Nanobody substitutions against an IS66 Orf2 like protein

A loop tryptophan stands out in this site on an IS66 Orf2 like protein from Planctomycetia, beside strands rich in hydrophobic side chains. The binder is a 116-residue nanobody. All structures here are models, and every gain, loss or tie is calculated rather than measured.

Target, possibly one domain of the protein: MIALTGSLRVFVCTQPADMRRSFDGLCGMAQNLMKQDPLSGHLFLFRNRNRDRLKILYWNNDGLVIWYKRLEQGTWQVPWRAPHFLIQML

Starting nanobody: QVQLVESGGGLVRTGGSLRLSCAASGSISSVSLTKWYRQAPGLQREWIATILFDGRTHYASSVEGRFTGSRENEETVYLYLNNLEPEDTAVYYCEVTDLFRLASYWGQGTQVTVSS

Co-folded model of the target and the binder:
């Protein structure tokens, strides 16, 4: 287990993700678009073009996890001028 | 509009225990993080614990082993304070970050006083 006490962060992908992407596809986005290590234990948030689906990719103890939610009403709203939604967690 | 209320603080003797709660009075998504901070008089606010939406917890070294955080439900998180020392005297605050809405909320704080 890699414990990232005091350094755990949330990275929000600003590019829409195809929700057909699974573990390897989302890891590729974290590495290539976001320039981050998907095995770091950090949280990586991806949304679809319609903004009604959210996947969170992260390394947990001994595996990758995808947390996936579909909104049945409404959309995930991101402010137009928000640069990075990097939320530093400790 | 979400409001957070910390509660459970009070006066306790050295070695005692308290349970703090952080309760939301509005809709928070099931994907949230709760952080606990404390601020002693004249000092800077100190992060002490994080409780993730998936149950993982992280603690500052100053409280690890003595404090335990847990999520009761989407609206309520507890922080159990054990083996309290006078140095733990502070106002305790919770911050909830809703990862779905990318918004953070703060409570007003609850006072913890540990007497020698």
């Amino acid at each position: 287990m890699i414990a990232l006490t005091g350094s755990l962060r949330v990275f929000v992908c600003t590019q829409p993700a195809d929700m057909r992407r699974s573990f390897d596809g989302l890891c590729g986005m974290a590495q290539n678009l976001m320039k981050q290590d998907p095995l770091s234990g950090h949280l990586f948030l991806f949304r679809n073009r319609n903004r009604d689906r959210l996947k969170i990719l992260y390394w947990n103890n001994d595996g990758l996890v995808i947390w996936y939610k579909r909104l049945e009403q409404g959309t995930w709203q991101v402010p137009w001028r928000a640069p990075h939604f990097l939320i530093q967690m400790l | 509009q979400v409001q957070l209320v910390e509660s459970g603080g009070g006066l306790v003797r050295t070695g005692g225990s308290l349970r703090l709660s952080c309760a939301a009075s509005g809709s928070i998504s099931s994907v949230s993080l709760t952080k606990w901070y404390r601020q002693a008089p004249g000092l800077q606010r100190e992060w002490i614990a994080t409780i993730l939406f998936d149950g993982r917890t992280h603690y500052a070294s100053s409280v690890e082993g003595r404090f335990t955080g847990s999520r009761e439900n989407e609206e309520t998180v507890y922080l159990y304070l054990n083996n309290l020392e006078p140095e733990d005297t502070a106002v305790y605050y919770c911050e909830v970050t809703d990862l779905f809405r990318l918004a953070s909320y703060w409570g007003q704080g609850t006072q913890v006083t540990v007497s020698s």

Numbering runs sequentially along each chain, without an antibody scheme. Substitutions are always in the binder, and the residues they touch are the target's. Each variant is built from and compared with the incumbent, the best design so far.

What do F53S and L102M do? In CDR2, F53 lies against target Y58 and W67; in CDR3, L102 rests on V12, W76 and F85.

Result: They are predicted to destabilize the complex. No reliable pose emerges. Serine cannot replace an aromatic face, a plausible cost, though methionine may contribute.

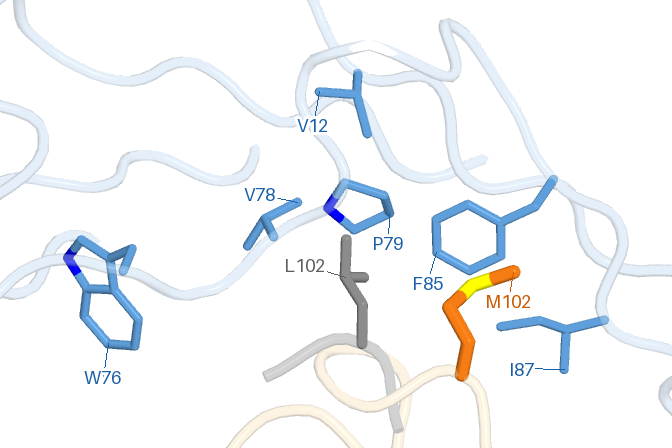
L102M near target V12, W76 and F85, with the old side chain gray, the new one orange and target residues blue. The close-ups each come from a single predicted structure, whose polar contacts are dashed; the text goes by what most predictions agree on, which may be fewer bonds.

How do Y59F and F100V fare? Y59 in CDR2 has no lasting contact, while F100 in CDR3 meets target L54, L71 and W76, hydrogen-bonding to W76 through the backbone.

Result: Predicted stability is about unchanged. V100 keeps only its packing on W76, and F59 stays free. Binder L102 trades W76 for P79, S30 bonds to K69 and H58 reaches L4, perhaps offsetting the losses.

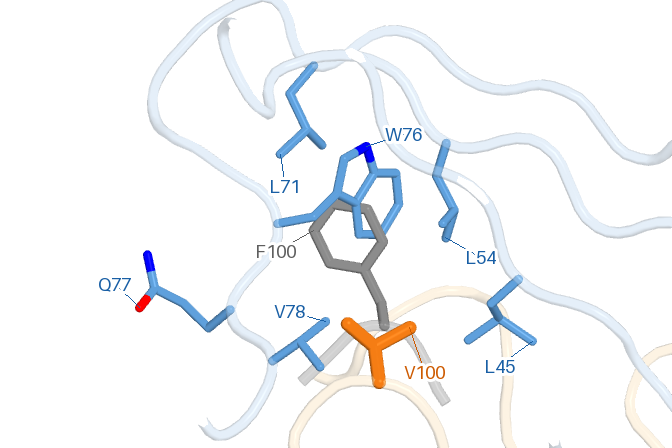
F100V near target L54, L71 and W76.

What about F53T with H58I? F53 covers target Y58 and W67, and binder H58 in CDR2 grazes T5.

Result: This pair is predicted to destabilize the complex, and its placement is uncertain. A small polar residue at 53 again accompanies a loss, suggesting that the ring matters.

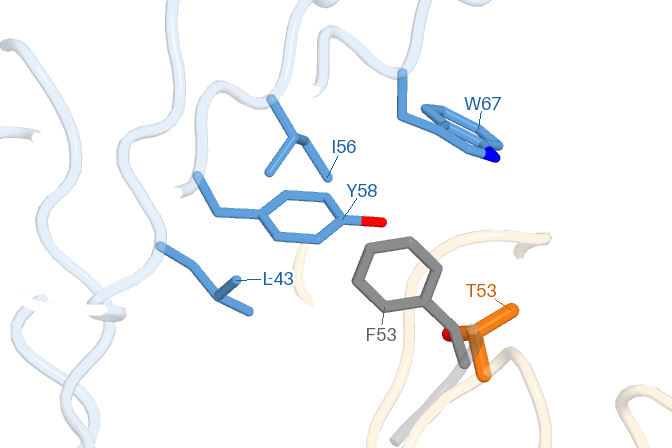
F53T, overlaid on the earlier pose, near target Y58 and W67.

What follows from K35R and Y59Q? K35 in CDR1 leans on target M89; Y59 has no steady partner.

Result: The prediction hardly moves. R35 bonds to the M89 backbone and lies against L90, binder L102 gains L86, and Q59 stays free. Either long, positive side chain apparently suits position 35.

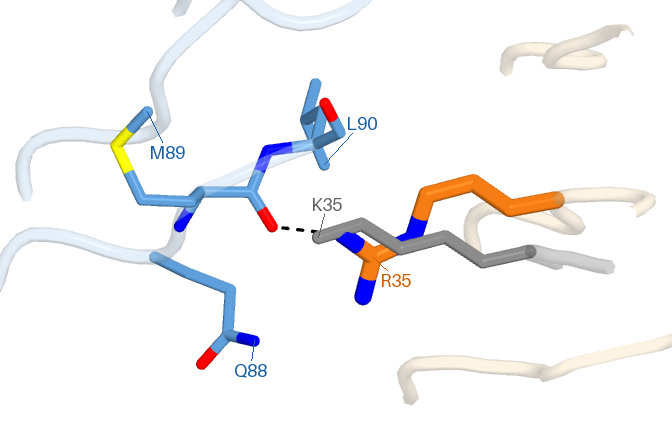
K35R near target M89 and L90.

Do S30G and S104E matter? S30 in CDR1 brushes target W67, and S104 in CDR3 makes no persistent contact.

Result: Stability is predicted to stay much the same. The pose shifts and binder L102 gains P79, but G30 and E104 only skim W67 and H84 respectively, probably too lightly to count.

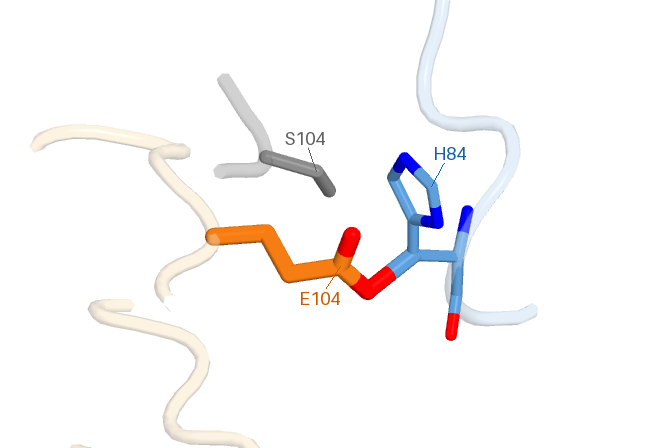
S104E near target H84.

What happens with T50I and Y59F, at two CDR2 positions without steady contacts?

Result: The predicted effect is neutral. I50 just reaches target L8, F59 remains free, and binder L102 loses W76. The added hydrophobic surface seems to find little to cover.

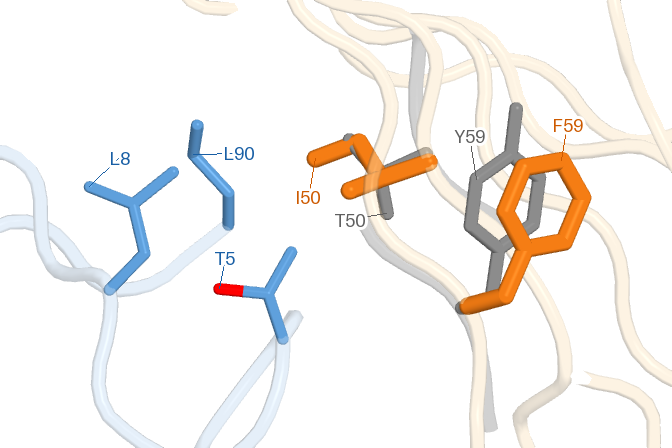
T50I and Y59F with target T5, L8 and L90.

How does the complex respond to F53M and F100K? F53 sits on target Y58 and W67, and F100 on L54, L71 and W76.

Result: The variant is predicted to destabilize it, with no dependable pose. Flexible chains replace both rings, possibly fitting less well, and neither substitution can be singled out.

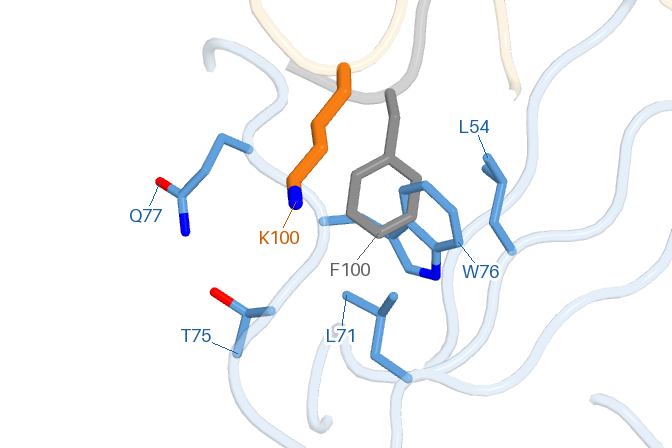
F100K near target L54, L71 and W76.

What comes of S30D and T97V? S30 grazes target W67, and T97 in CDR3 has no regular partner.

Result: Together they are predicted to stabilize the complex, and this variant becomes the incumbent. D30 lightly touches W67 and K69, while V97 has no steady contact. Attraction between aspartate and lysine may help, but these contacts explain little.

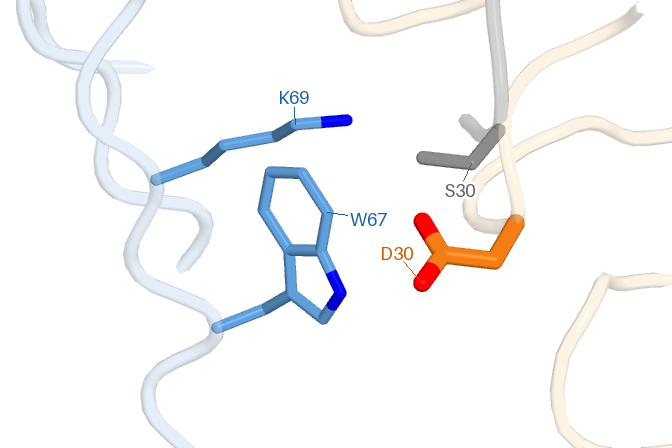
S30D near target W67 and K69.

What do T50L and Y59W bring? T50 now skims target L90, and Y59 remains unengaged.

Result: Predicted stability stays level. L50 settles against target L4 and T5, and the new tryptophan finds no partner. Extra contact evidently need not bring a gain.

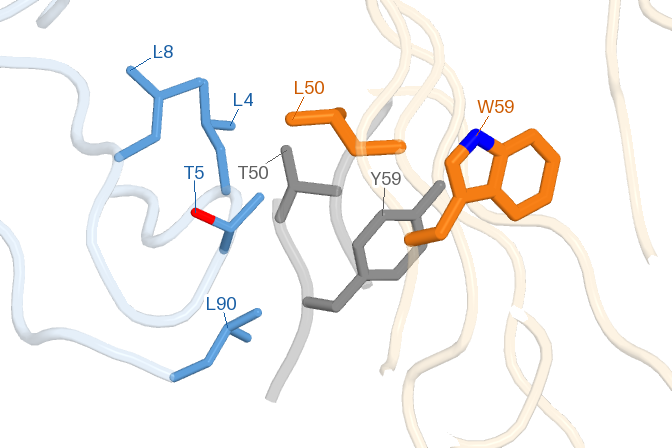
T50L and Y59W with target L4, T5, L8 and L90.

What about D54S with L99P? D54 in CDR2 brushes target Y58, and L99 in CDR3 nestles against V10 and I56.

Result: They are predicted to destabilize the complex greatly, leaving no trustworthy pose. Proline removes leucine's reach and constrains the backbone, either of which could disrupt CDR3; D54S may add to the cost.

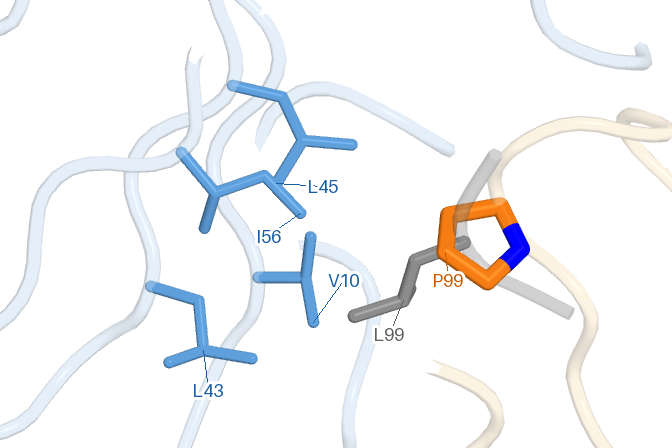
L99P, overlaid on the earlier pose, near target V10 and I56.

How do F100R and A103K fare? F100 now contacts target L54, K69 and L71, with a backbone bond to W76; A103 in CDR3 has no steady contact.

Result: The pair is predicted to stabilize the complex greatly and is carried forward. In a shifted pose, R100 lies along L71 and W76, bonds to the T75 backbone and pairs backbone to backbone with Q77. Binder K35 gains bonds to S7 and the L8 backbone, and framework W47 meets S7, though F53 leaves Y58. Arginine's long stem and polar tip plausibly suit this loop, but K103, while making no contact, may share the credit.

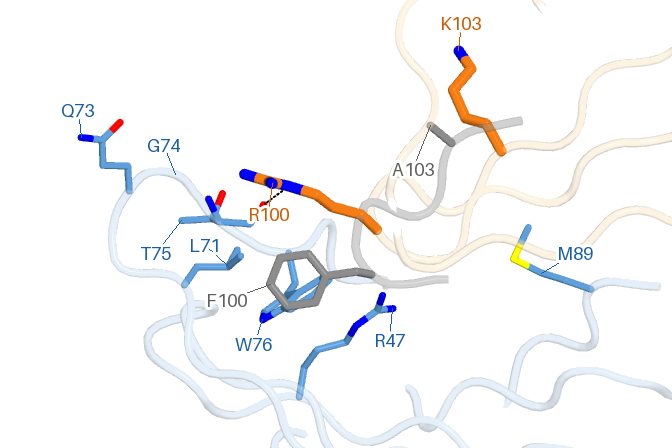
F100R and A103K with target L71, T75 and W76.

What do R100D and L102S do? R100 holds target L71 and T75 through Q77, while L102 touches V12, R47 and Q77 through P79.

Result: A large destabilization of the complex is predicted. The pose moves: D100 contacts W76 through V78, bonding to the loop's backbone, and S102 only grazes P79 and F85. Binder K35 and W47 lose their hold around S7. The new bonds apparently cannot repay the lost packing and anchoring.

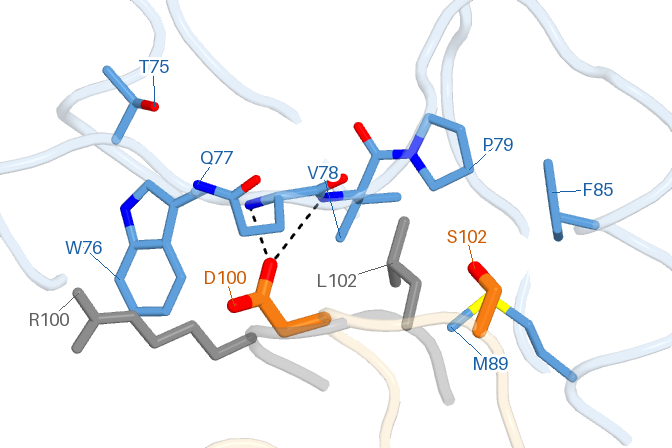
R100D and L102S with target W76, Q77, V78 and P79.

What follows from V31I and L99A? V31 in CDR1 touches target W67 and W76; L99 now rests on V10 and L45, with a backbone bond to R47.

Result: These substitutions are predicted to destabilize the complex severely, and the pose is unresolved. Alanine may leave a hollow over the strands, and isoleucine may crowd the tryptophans.

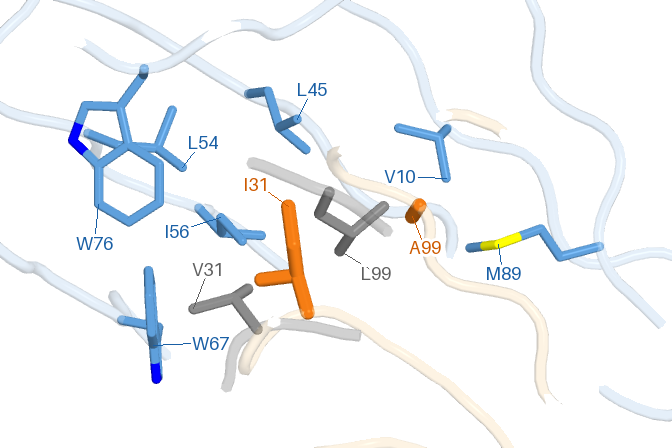
V31I and L99A with target V10, L45, W67 and W76.

Do D30Q and K103W matter? D30 now forms a salt bridge with target K69, and K103 has no steady partner.

Result: The variant is predicted to destabilize the complex sharply. Q30 keeps a hydrogen bond to K69, and W103 stays free. Binder R56 gains bonds to the target backbone at G41 and W59, and R100 switches from T75 to Q73. Losing the charge pair is a likely cost, though an exposed tryptophan could also hurt.

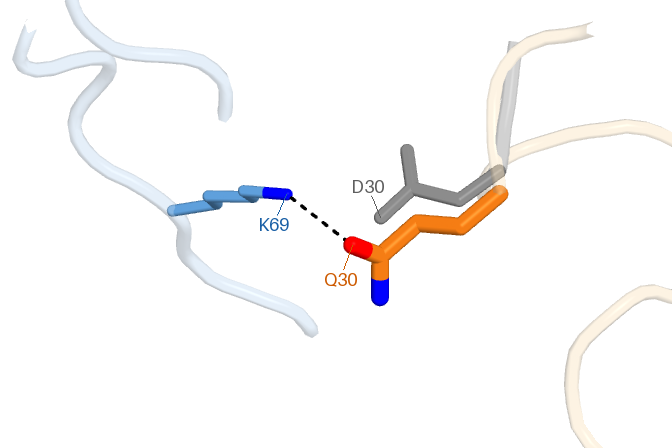
D30Q near target K69.

What happens with F53L and L99Q? F53 now covers target I56 and W67, and L99 contacts V10, L45 and R47.

Result: Again the pair is predicted to destabilize the complex heavily, with no credible pose. Glutamine probably suits the hydrophobic strands poorly, and leucine lacks a flat ring to set against W67.

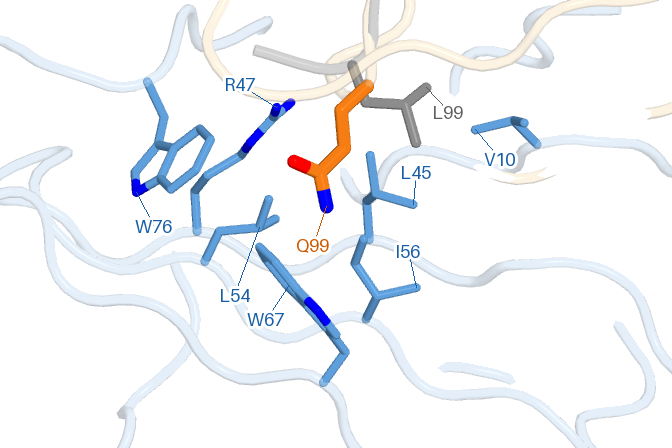
L99Q, overlaid on the earlier pose, near target V10, L45 and R47.

What comes of L52Q and E95P? L52 in CDR2 touches target L8 and L43; E95, at the base of CDR3, has no lasting contact.

Result: They are predicted to stabilize the complex, giving a new incumbent. Q52 keeps only L43, while P95 and framework Y37 and W106 all gain target L90. Replacing a charge with proline may let this hydrophobic patch close around the leucine, though Q52's share is unknown.

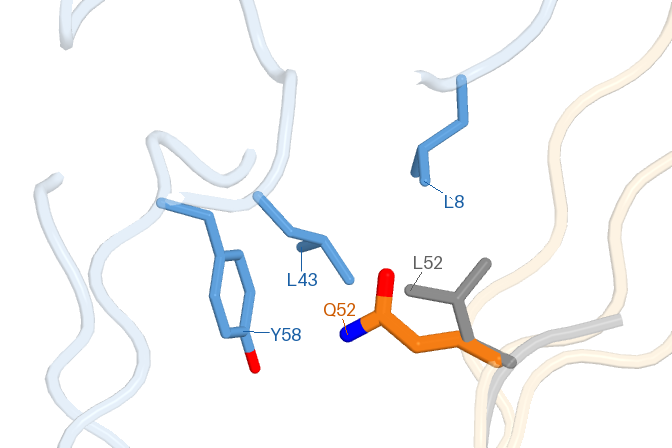
L52Q near target L8 and L43.

How do L33I and R100I fare? L33 in CDR1 rests on target L43, and R100 engages L71 and T75 through Q77.

Result: They are predicted to destabilize the complex markedly. The pose shifts, I33 moves to L8, and I100 retains only W76. Binder W47 gains T5 and F53 regains Y58, but K35 loses its bonds to S7, L8 and L90. Isoleucine cannot supply arginine's reach or polar tip, which may explain part of the loss.

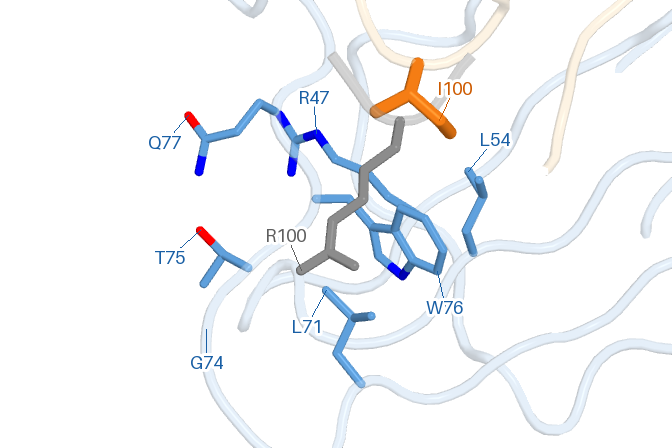
R100I near target L71, T75, W76 and Q77.

The best design overall carries S30D, L52Q, E95P, T97V, F100R and A103K. Its modelled interface is confident, and its complex is predicted to be far more stable than the starting one.

Final nanobody: QVQLVESGGGLVRTGGSLRLSCAASGSISDVSLTKWYRQAPGLQREWIATIQFDGRTHYASSVEGRFTGSRENEETVYLYLNNLEPEDTAVYYCPVVDLRRLKSYWGQGTQVTVSS

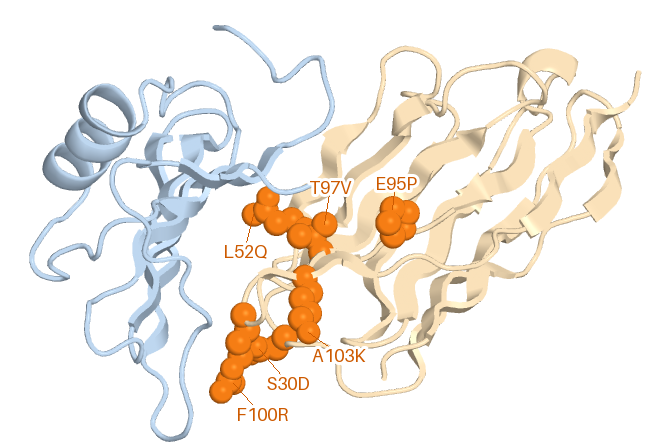
The whole final complex, with the target pale blue, the binder pale orange and side chains that differ from the start as orange spheres.

Because substitutions come in pairs, preferences at single positions remain inferences. The predictions favor a hydrophobic center: binder F53 on target I56 and W67, V31 on W67 and W76, L99 on V10 and L45, and L102 on V12 and P79. Around it, they favor arginine at 100 along the target's W76 loop, an acid at 30 facing K69, lysine at 35 bonding to S7 and nearby backbone, and nonpolar residues at 95 and 97 against L90.

Binder positions 50, 59 and 104 tolerate the changes tried, with no predicted gain. The models argue against removing the ring at 53, replacing leucine at 99 or 102, neutralizing 30, or shortening arginine at 100.